User: The target is a bacterial bAvd-like domain-containing protein: MAKEVDAITQIYDFVLWFIPKIDKFPRNRRFVLGDRIEVLTLEILELLIEAAYTRRKSTLLRTANLKLEKLRYLVRLAKDLQAINLKAYGHAAKLLDGAGRSIGGWLKYSENEKPQASV

The starting nanobody, numbered sequentially along its chain, is: QVQLQESGGGLVQPGGSLRLSCAASGFISDILRLRWYRQAPGEEREFVAFIVVVGGITNYADSVKGRFTISRDNGKNTLYLQMNSLKPEDTAVYFCVALLRDATRSWGQGTQVTVSS

Computed backbone of the complex, before any changes:
Amino acid sequence: MAKEVDAITQIYDFVLWFIPKIDKFPRNRRFVLGDRIEVLTLEILELLIEAAYTRRKSTLLRTANLKLEKLRYLVRLAKDLQAINLKAYGHAAKLLDGAGRSIGGWLKYSENEKPQASV
Amino acid sequence: QVQLQESGGGLVQPGGSLRLSCAASGFISDILRLRWYRQAPGEEREFVAFIVVVGGITNYADSVKGRFTISRDNGKNTLYLQMNSLKPEDTAVYFCVALLRDATRSWGQGTQVTVSS
Repeated sequence: MAKEVDAITQIYDFVLWFIPKIDKFPRNRRFVLGDRIEVLTLEILELLIEAAYTRRKSTLLRTANLKLEKLRYLVRLAKDLQAINLKAYGHAAKLLDGAGRSIGGWLKYSENEKPQASV
Repeated sequence: QVQLQESGGGLVQPGGSLRLSCAASGFISDILRLRWYRQAPGEEREFVAFIVVVGGITNYADSVKGRFTISRDNGKNTLYLQMNSLKPEDTAVYFCVALLRDATRSWGQGTQVTVSS
């Protein structure tokens, strides 16, 4: 319960903070890289919200966790291609690490609660 | 495929109001986020506001915060921009833009907003 609220809130805050950064990407990075980062972030948010309303949530959370790993690499690529500076990258990495801990904790909890078979 | 069509632009005096609409059609379940941009003659395109479909997260450019409101009609495929307290510097062509799941964008054709006395 606290883990799911934390994960959703942390991705929500990342959306609000990072999307303005994407809007300032150099033009040749914005559509190829920026839009892909945004789609990944919003898909993670969708998966986490759905997981809050689904009994069998471990598949949704594993998918969200994999997408978060991809997001980390794309954000690092944005820094390496100079679409964001090192300070922005450091803050982004911190936010994504926090979200990753919350998703991972939620996933671990959901796997320990495994769906019950009918008796 | 998503198609967007803006409407509601026009001529208005300073301090006036307009409501822009953006009707979406086609594979609208592919839309992740809707955005208003504007572009004045000779200037670069400027972010105005966005709304994320899931959760309804909104954000505004500082230049319009408190004056403009972005919204969606639930169950209907229409994006709105309510523009109050309009100023001459709000004069621009306003575009509705959708970000799709395949990481492409769909653009409307734009609607002209002119604020002058």

Reply: All structures and binding effects here are computed, not measured.

User: Binder L32 in CDR1 rests against target V39 and L42, and R105 in CDR3 forms a salt bridge with target D35. What do L32F and R105N do?

Reply: They are predicted to diminish binding sharply, leaving no reliable pose. Extra bulk at 32 or lost charge at 105 could contribute. The starting design remains the baseline.

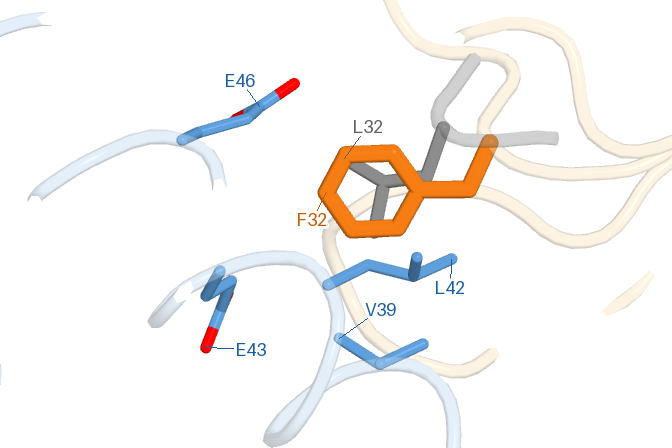
L32F near target V39, L42, E43 and E46, with the old side chain gray, the new one orange and target residues blue. These views use one predicted model apiece and draw its polar contacts as dashes; the text follows the consensus of the predictions, so the two can differ.

User: What about R105H with T58F, where T58 in CDR2 grazes target L16?

Reply: This mutant comes out ahead in the prediction and becomes the baseline. F58 still only grazes L16, and H105 gives up the salt bridge. Binder R33 gains target I19 and D23, but the contacts don't clearly explain the improvement.

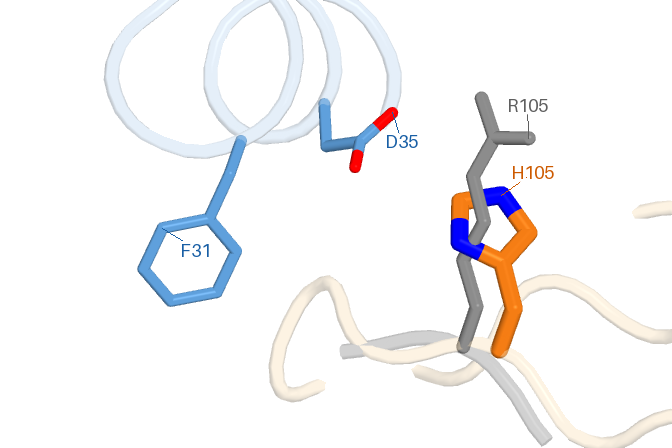
R105H near target F31 and D35.

User: Next are R33S and F58L. R33 touches target I19 and pairs with D23 and E38.

Reply: Predicted binding is improved, and both carry forward. S33 hydrogen-bonds to target E38, while L58 stays peripheral. Binder R35 regains a salt bridge to E38, and framework E44 pairs with target R27. A smaller residue at 33 may leave R35 more room.

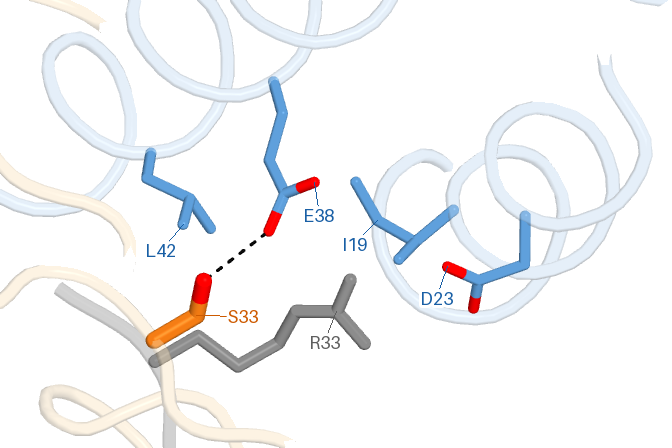
R33S near target I19, D23, E38 and L42.

User: And R35K with R101Y? Binder R35 bridges target D23 and E38, and R101 in CDR3 pairs with E46.

Reply: The calculation strongly disfavors them. K35 reaches E38 but not D23, and Y101 lies against target E43 and E46, trading its salt bridge for a hydrogen bond. Either lost charge pair could matter.

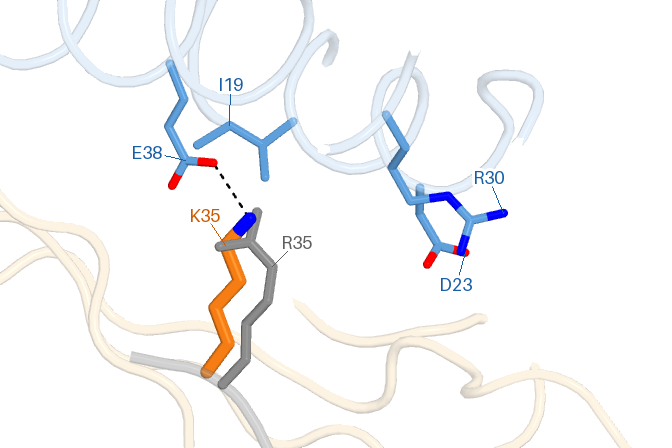
R35K near target I19, D23, R30 and E38.

User: Suppose R101P comes with G55N, at a CDR2 glycine that just brushes target Y12.

Reply: The mutant falls far behind in the prediction, with no dependable pose. Proline cannot pair with target E46 and may distort CDR3, though N55 could share the blame.

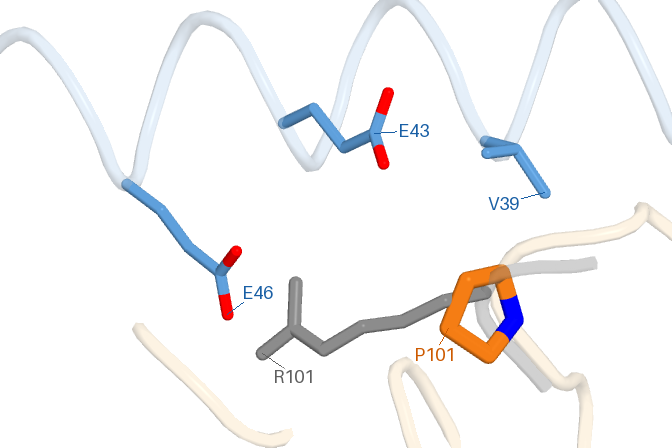
R101P laid onto the baseline pose, near target V39, E43 and E46.

User: How about R35Y, N59L and H105A? Besides R35's salt bridges, N59 contacts target P20, and H105 now contacts target D35.

Reply: Predicted binding drops steeply, and the binder's placement is uncertain. Losing R35's charge between target D23 and E38 is a plausible cause, but it isn't isolated.

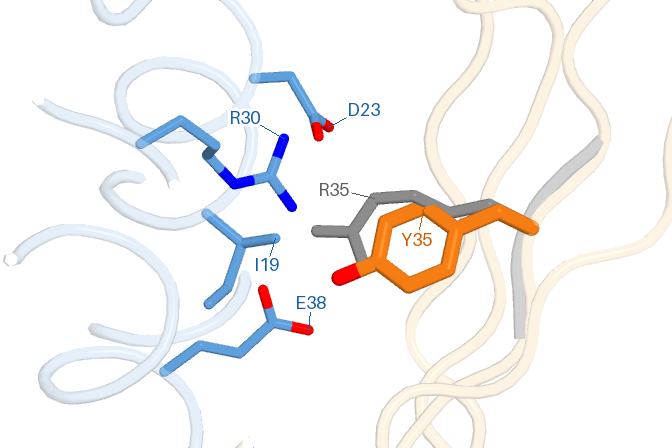
R35Y laid onto the baseline pose, near target I19, D23, R30 and E38.

User: What if R35N joins F50L and I57Y? In CDR2, F50 sits on target I19, and I57 on Y12, V15 and L16.

Reply: This mutant is predicted to bind far more weakly and finds no convincing pose. Again the charge at 35 is gone, and tyrosine may be too large for I57's hydrophobic patch.

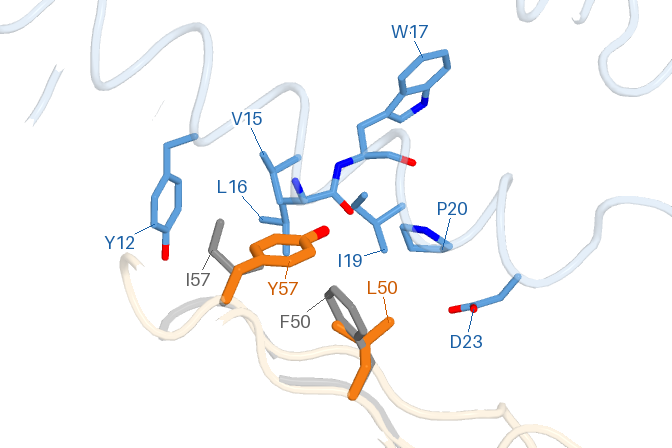
I57Y and F50L laid onto the baseline pose, near target Y12, V15, L16, W17, I19, P20 and D23.

User: Now F50H, G55A and H105R, at the positions facing target I19, Y12 and D35, respectively?

Reply: Together they are predicted to boost binding, giving a new baseline. H50 keeps the I19 contact and hydrogen-bonds to target D23 and E38, A55 settles against Y12, and R105 restores the D35 salt bridge while touching F31. Histidine probably suits this boundary between hydrophobic and acidic surface, though all three mutations may contribute.

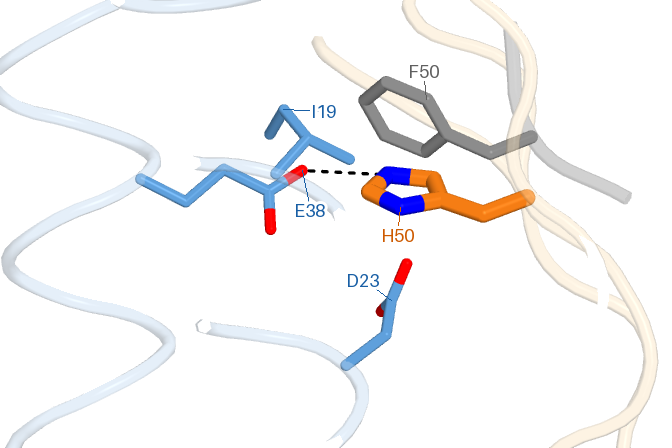
F50H near target I19, D23 and E38.

User: S33 hydrogen-bonds to target E38, and L100 in CDR3 hardly reaches V39. What happens with S33T and L100G?

Reply: Predicted binding is greatly reduced. T33 keeps the hydrogen bond and G100 remains marginal, but binder H50 loses its bond to E38, and V52 leaves target I19. Threonine's methyl may crowd its neighbors, or glycine may loosen CDR3.

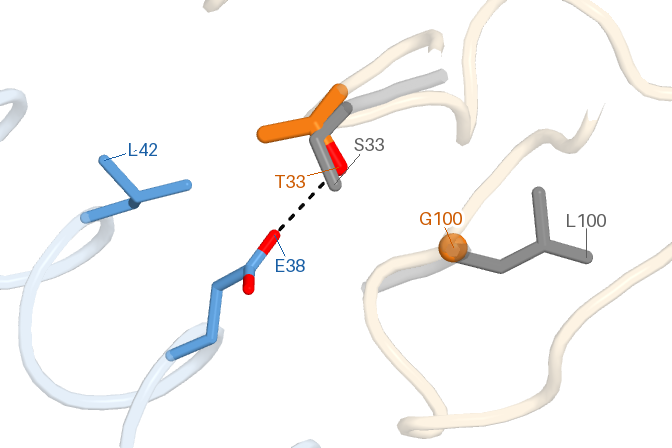
S33T and L100G near target E38 and L42.

User: And S33M, H50F and R105Y? S33 and H50 donate hydrogen bonds to target acids, and R105 pairs with D35.

Reply: The mutant comes out behind in the prediction. M33 lies against target I19 and L42, F50 against I19 and P20, and Y105 hydrogen-bonds to R30, D35 and E38. These contacts apparently don't repay the lost hydrogen bonds and salt bridge.

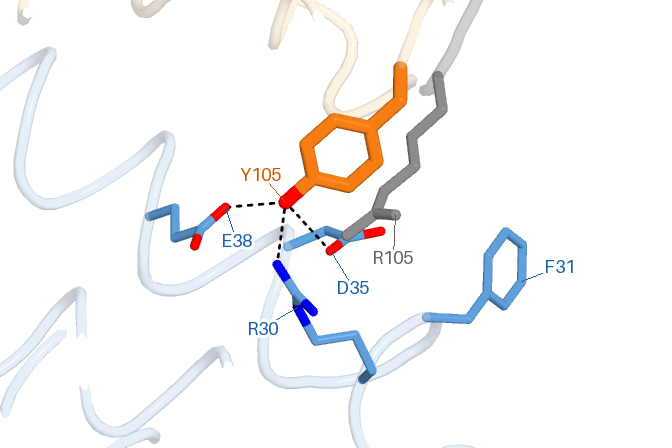
R105Y near target R30, F31, D35 and E38.

User: What about R105Y with L32R, where L32 touches target V39?

Reply: The calculation heavily disfavors this pair and yields no trustworthy pose. Arginine likely suits the hydrophobic V39 poorly, and tyrosine forfeits the salt bridge to target D35.

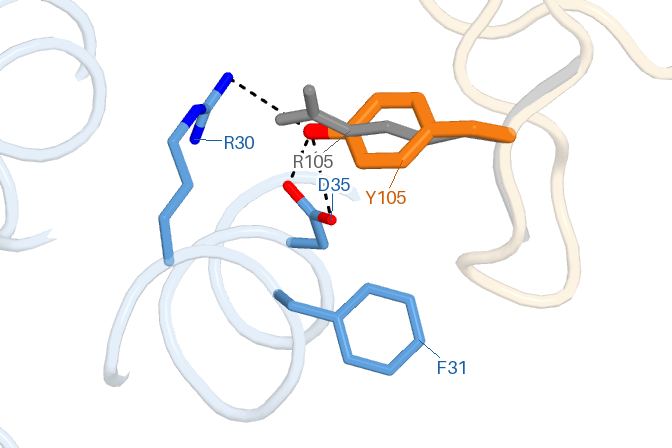
R105Y near target R30, F31 and D35.

User: Would L32D and R35I differ? They replace that V39 contact and the bridges to target D23 and E38.

Reply: They too are predicted to diminish binding severely, with the pose unresolved. Adding a negative charge and removing a positive one probably both hurt against this acidic face.

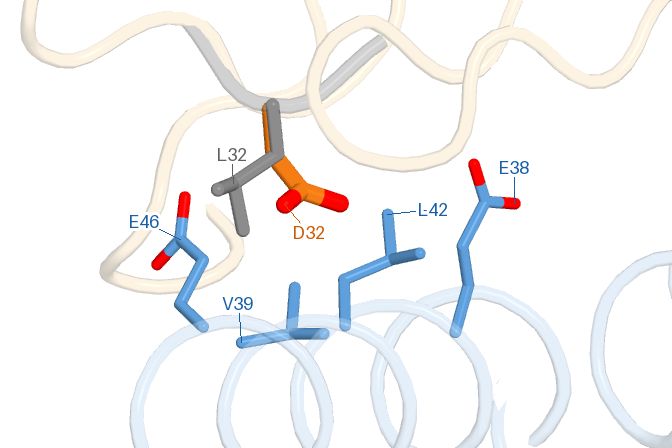
L32D laid onto the baseline pose, near target E38, V39, L42 and E46.

User: Consider I57L, A103G and R105Y. I57 covers target Y12, V15 and L16, A103 in CDR3 touches R36, and R105 meets F31 and D35.

Reply: This mutant lands far behind in the prediction, without a settled pose. Leucine's different branching, a more flexible CDR3 or the missing salt bridge could each be responsible.

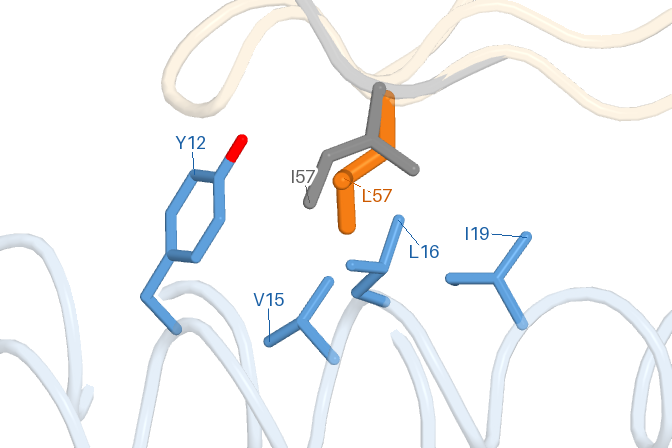
I57L laid onto the baseline pose, near target Y12, V15, L16 and I19.

User: L99 in CDR3 nestles against target D35, E38 and V39, with R105 also on D35. What do L99D and R105D do?

Reply: Much weaker binding is predicted, and no reliable pose emerges. Both aspartates would face target acids, so repulsion is a likely reason.

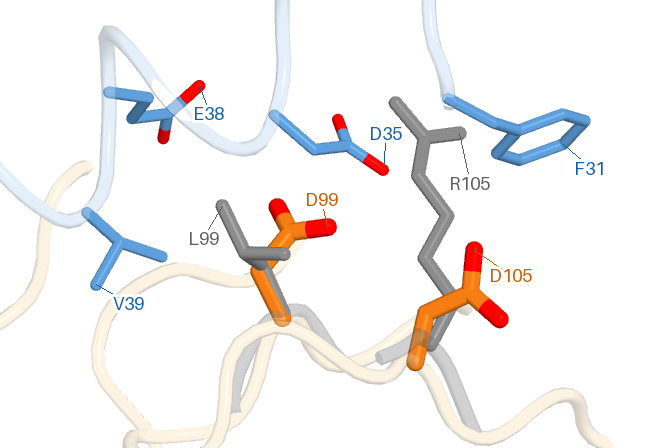
R105D and L99D laid onto the baseline pose, near target F31, D35, E38 and V39.

User: And L32G with L99K, at two leucines that both touch target V39?

Reply: Predicted binding is sharply reduced, and the pose is again uncertain. Although lysine complements the nearby acids, the pair probably strips the hydrophobic cover from V39.

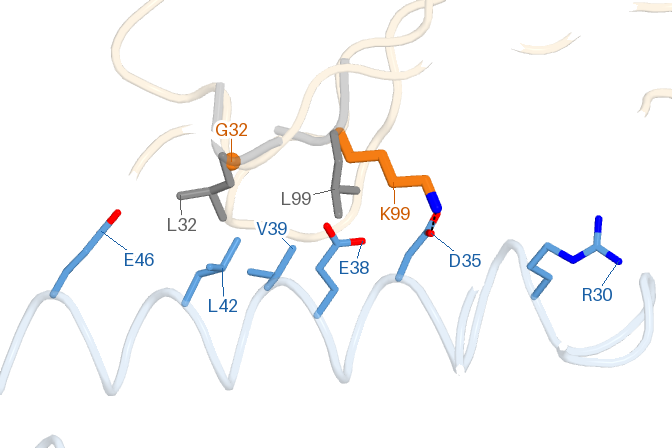
L99K and L32G near target R30, D35, E38, V39, L42 and E46.

User: What about R35S and L99M? R35 bridges target D23 and E38, while L99 contacts D35, E38 and V39.

Reply: The calculation strongly disfavors this mutant. M99 preserves leucine's contacts, whereas S35 makes no lasting contact with the target. That points toward the lost salt bridges, without clearing methionine.

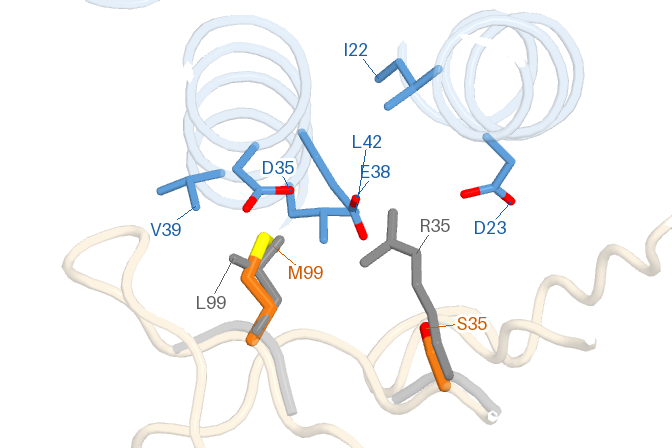
L99M and R35S near target I22, D23, D35, E38, V39 and L42.

User: Which design is best overall, and what does this target want?

Reply: The baseline reached with F50H, G55A and H105R is predicted to bind far more tightly than the start, with a confidently modelled interface. Its net mutations are R33S, F50H, G55A and T58L: QVQLQESGGGLVQPGGSLRLSCAASGFISDILSLRWYRQAPGEEREFVAHIVVVAGILNYADSVKGRFTISRDNGKNTLYLQMNSLKPEDTAVYFCVALLRDATRSWGQGTQVTVSS

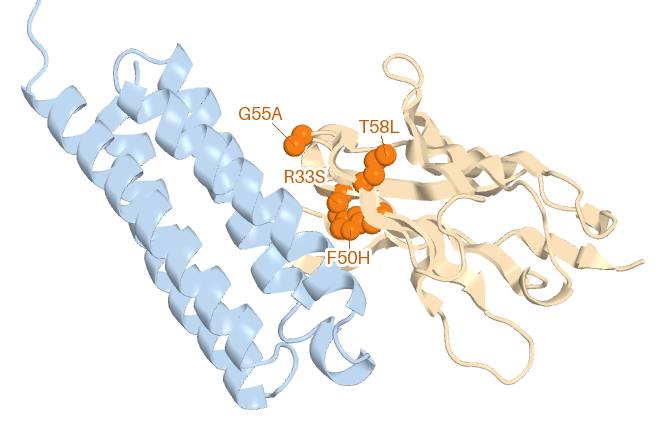
The final complex, with the target pale blue, the binder pale orange and side chains that differ from the start as orange spheres.

The predictions favor positive charges and hydrogen-bond donors facing the target's acids. Binder R35 bridges D23 and E38, and every mutant replacing it falls far behind, even with lysine. Small S33 and H50 add hydrogen bonds there. Binder R101 pairs with target E46, and R105 with D35, although histidine at 105 also appears in improved designs. In the framework, E44 and D62 meet target R27 and K24.

The hydrophobic patches favor modest nonpolar side chains: binder L32 and L99 on target V39, V52 on I19 and L42, A55 on Y12, and I57 on Y12, V15 and L16.

The predictions argue against replacing R35 or R101, placing acids at 32, 99 or 105, and putting charged residues or glycine in place of the leucines covering V39. Because the mutations always come in groups, each single-position preference remains an inference.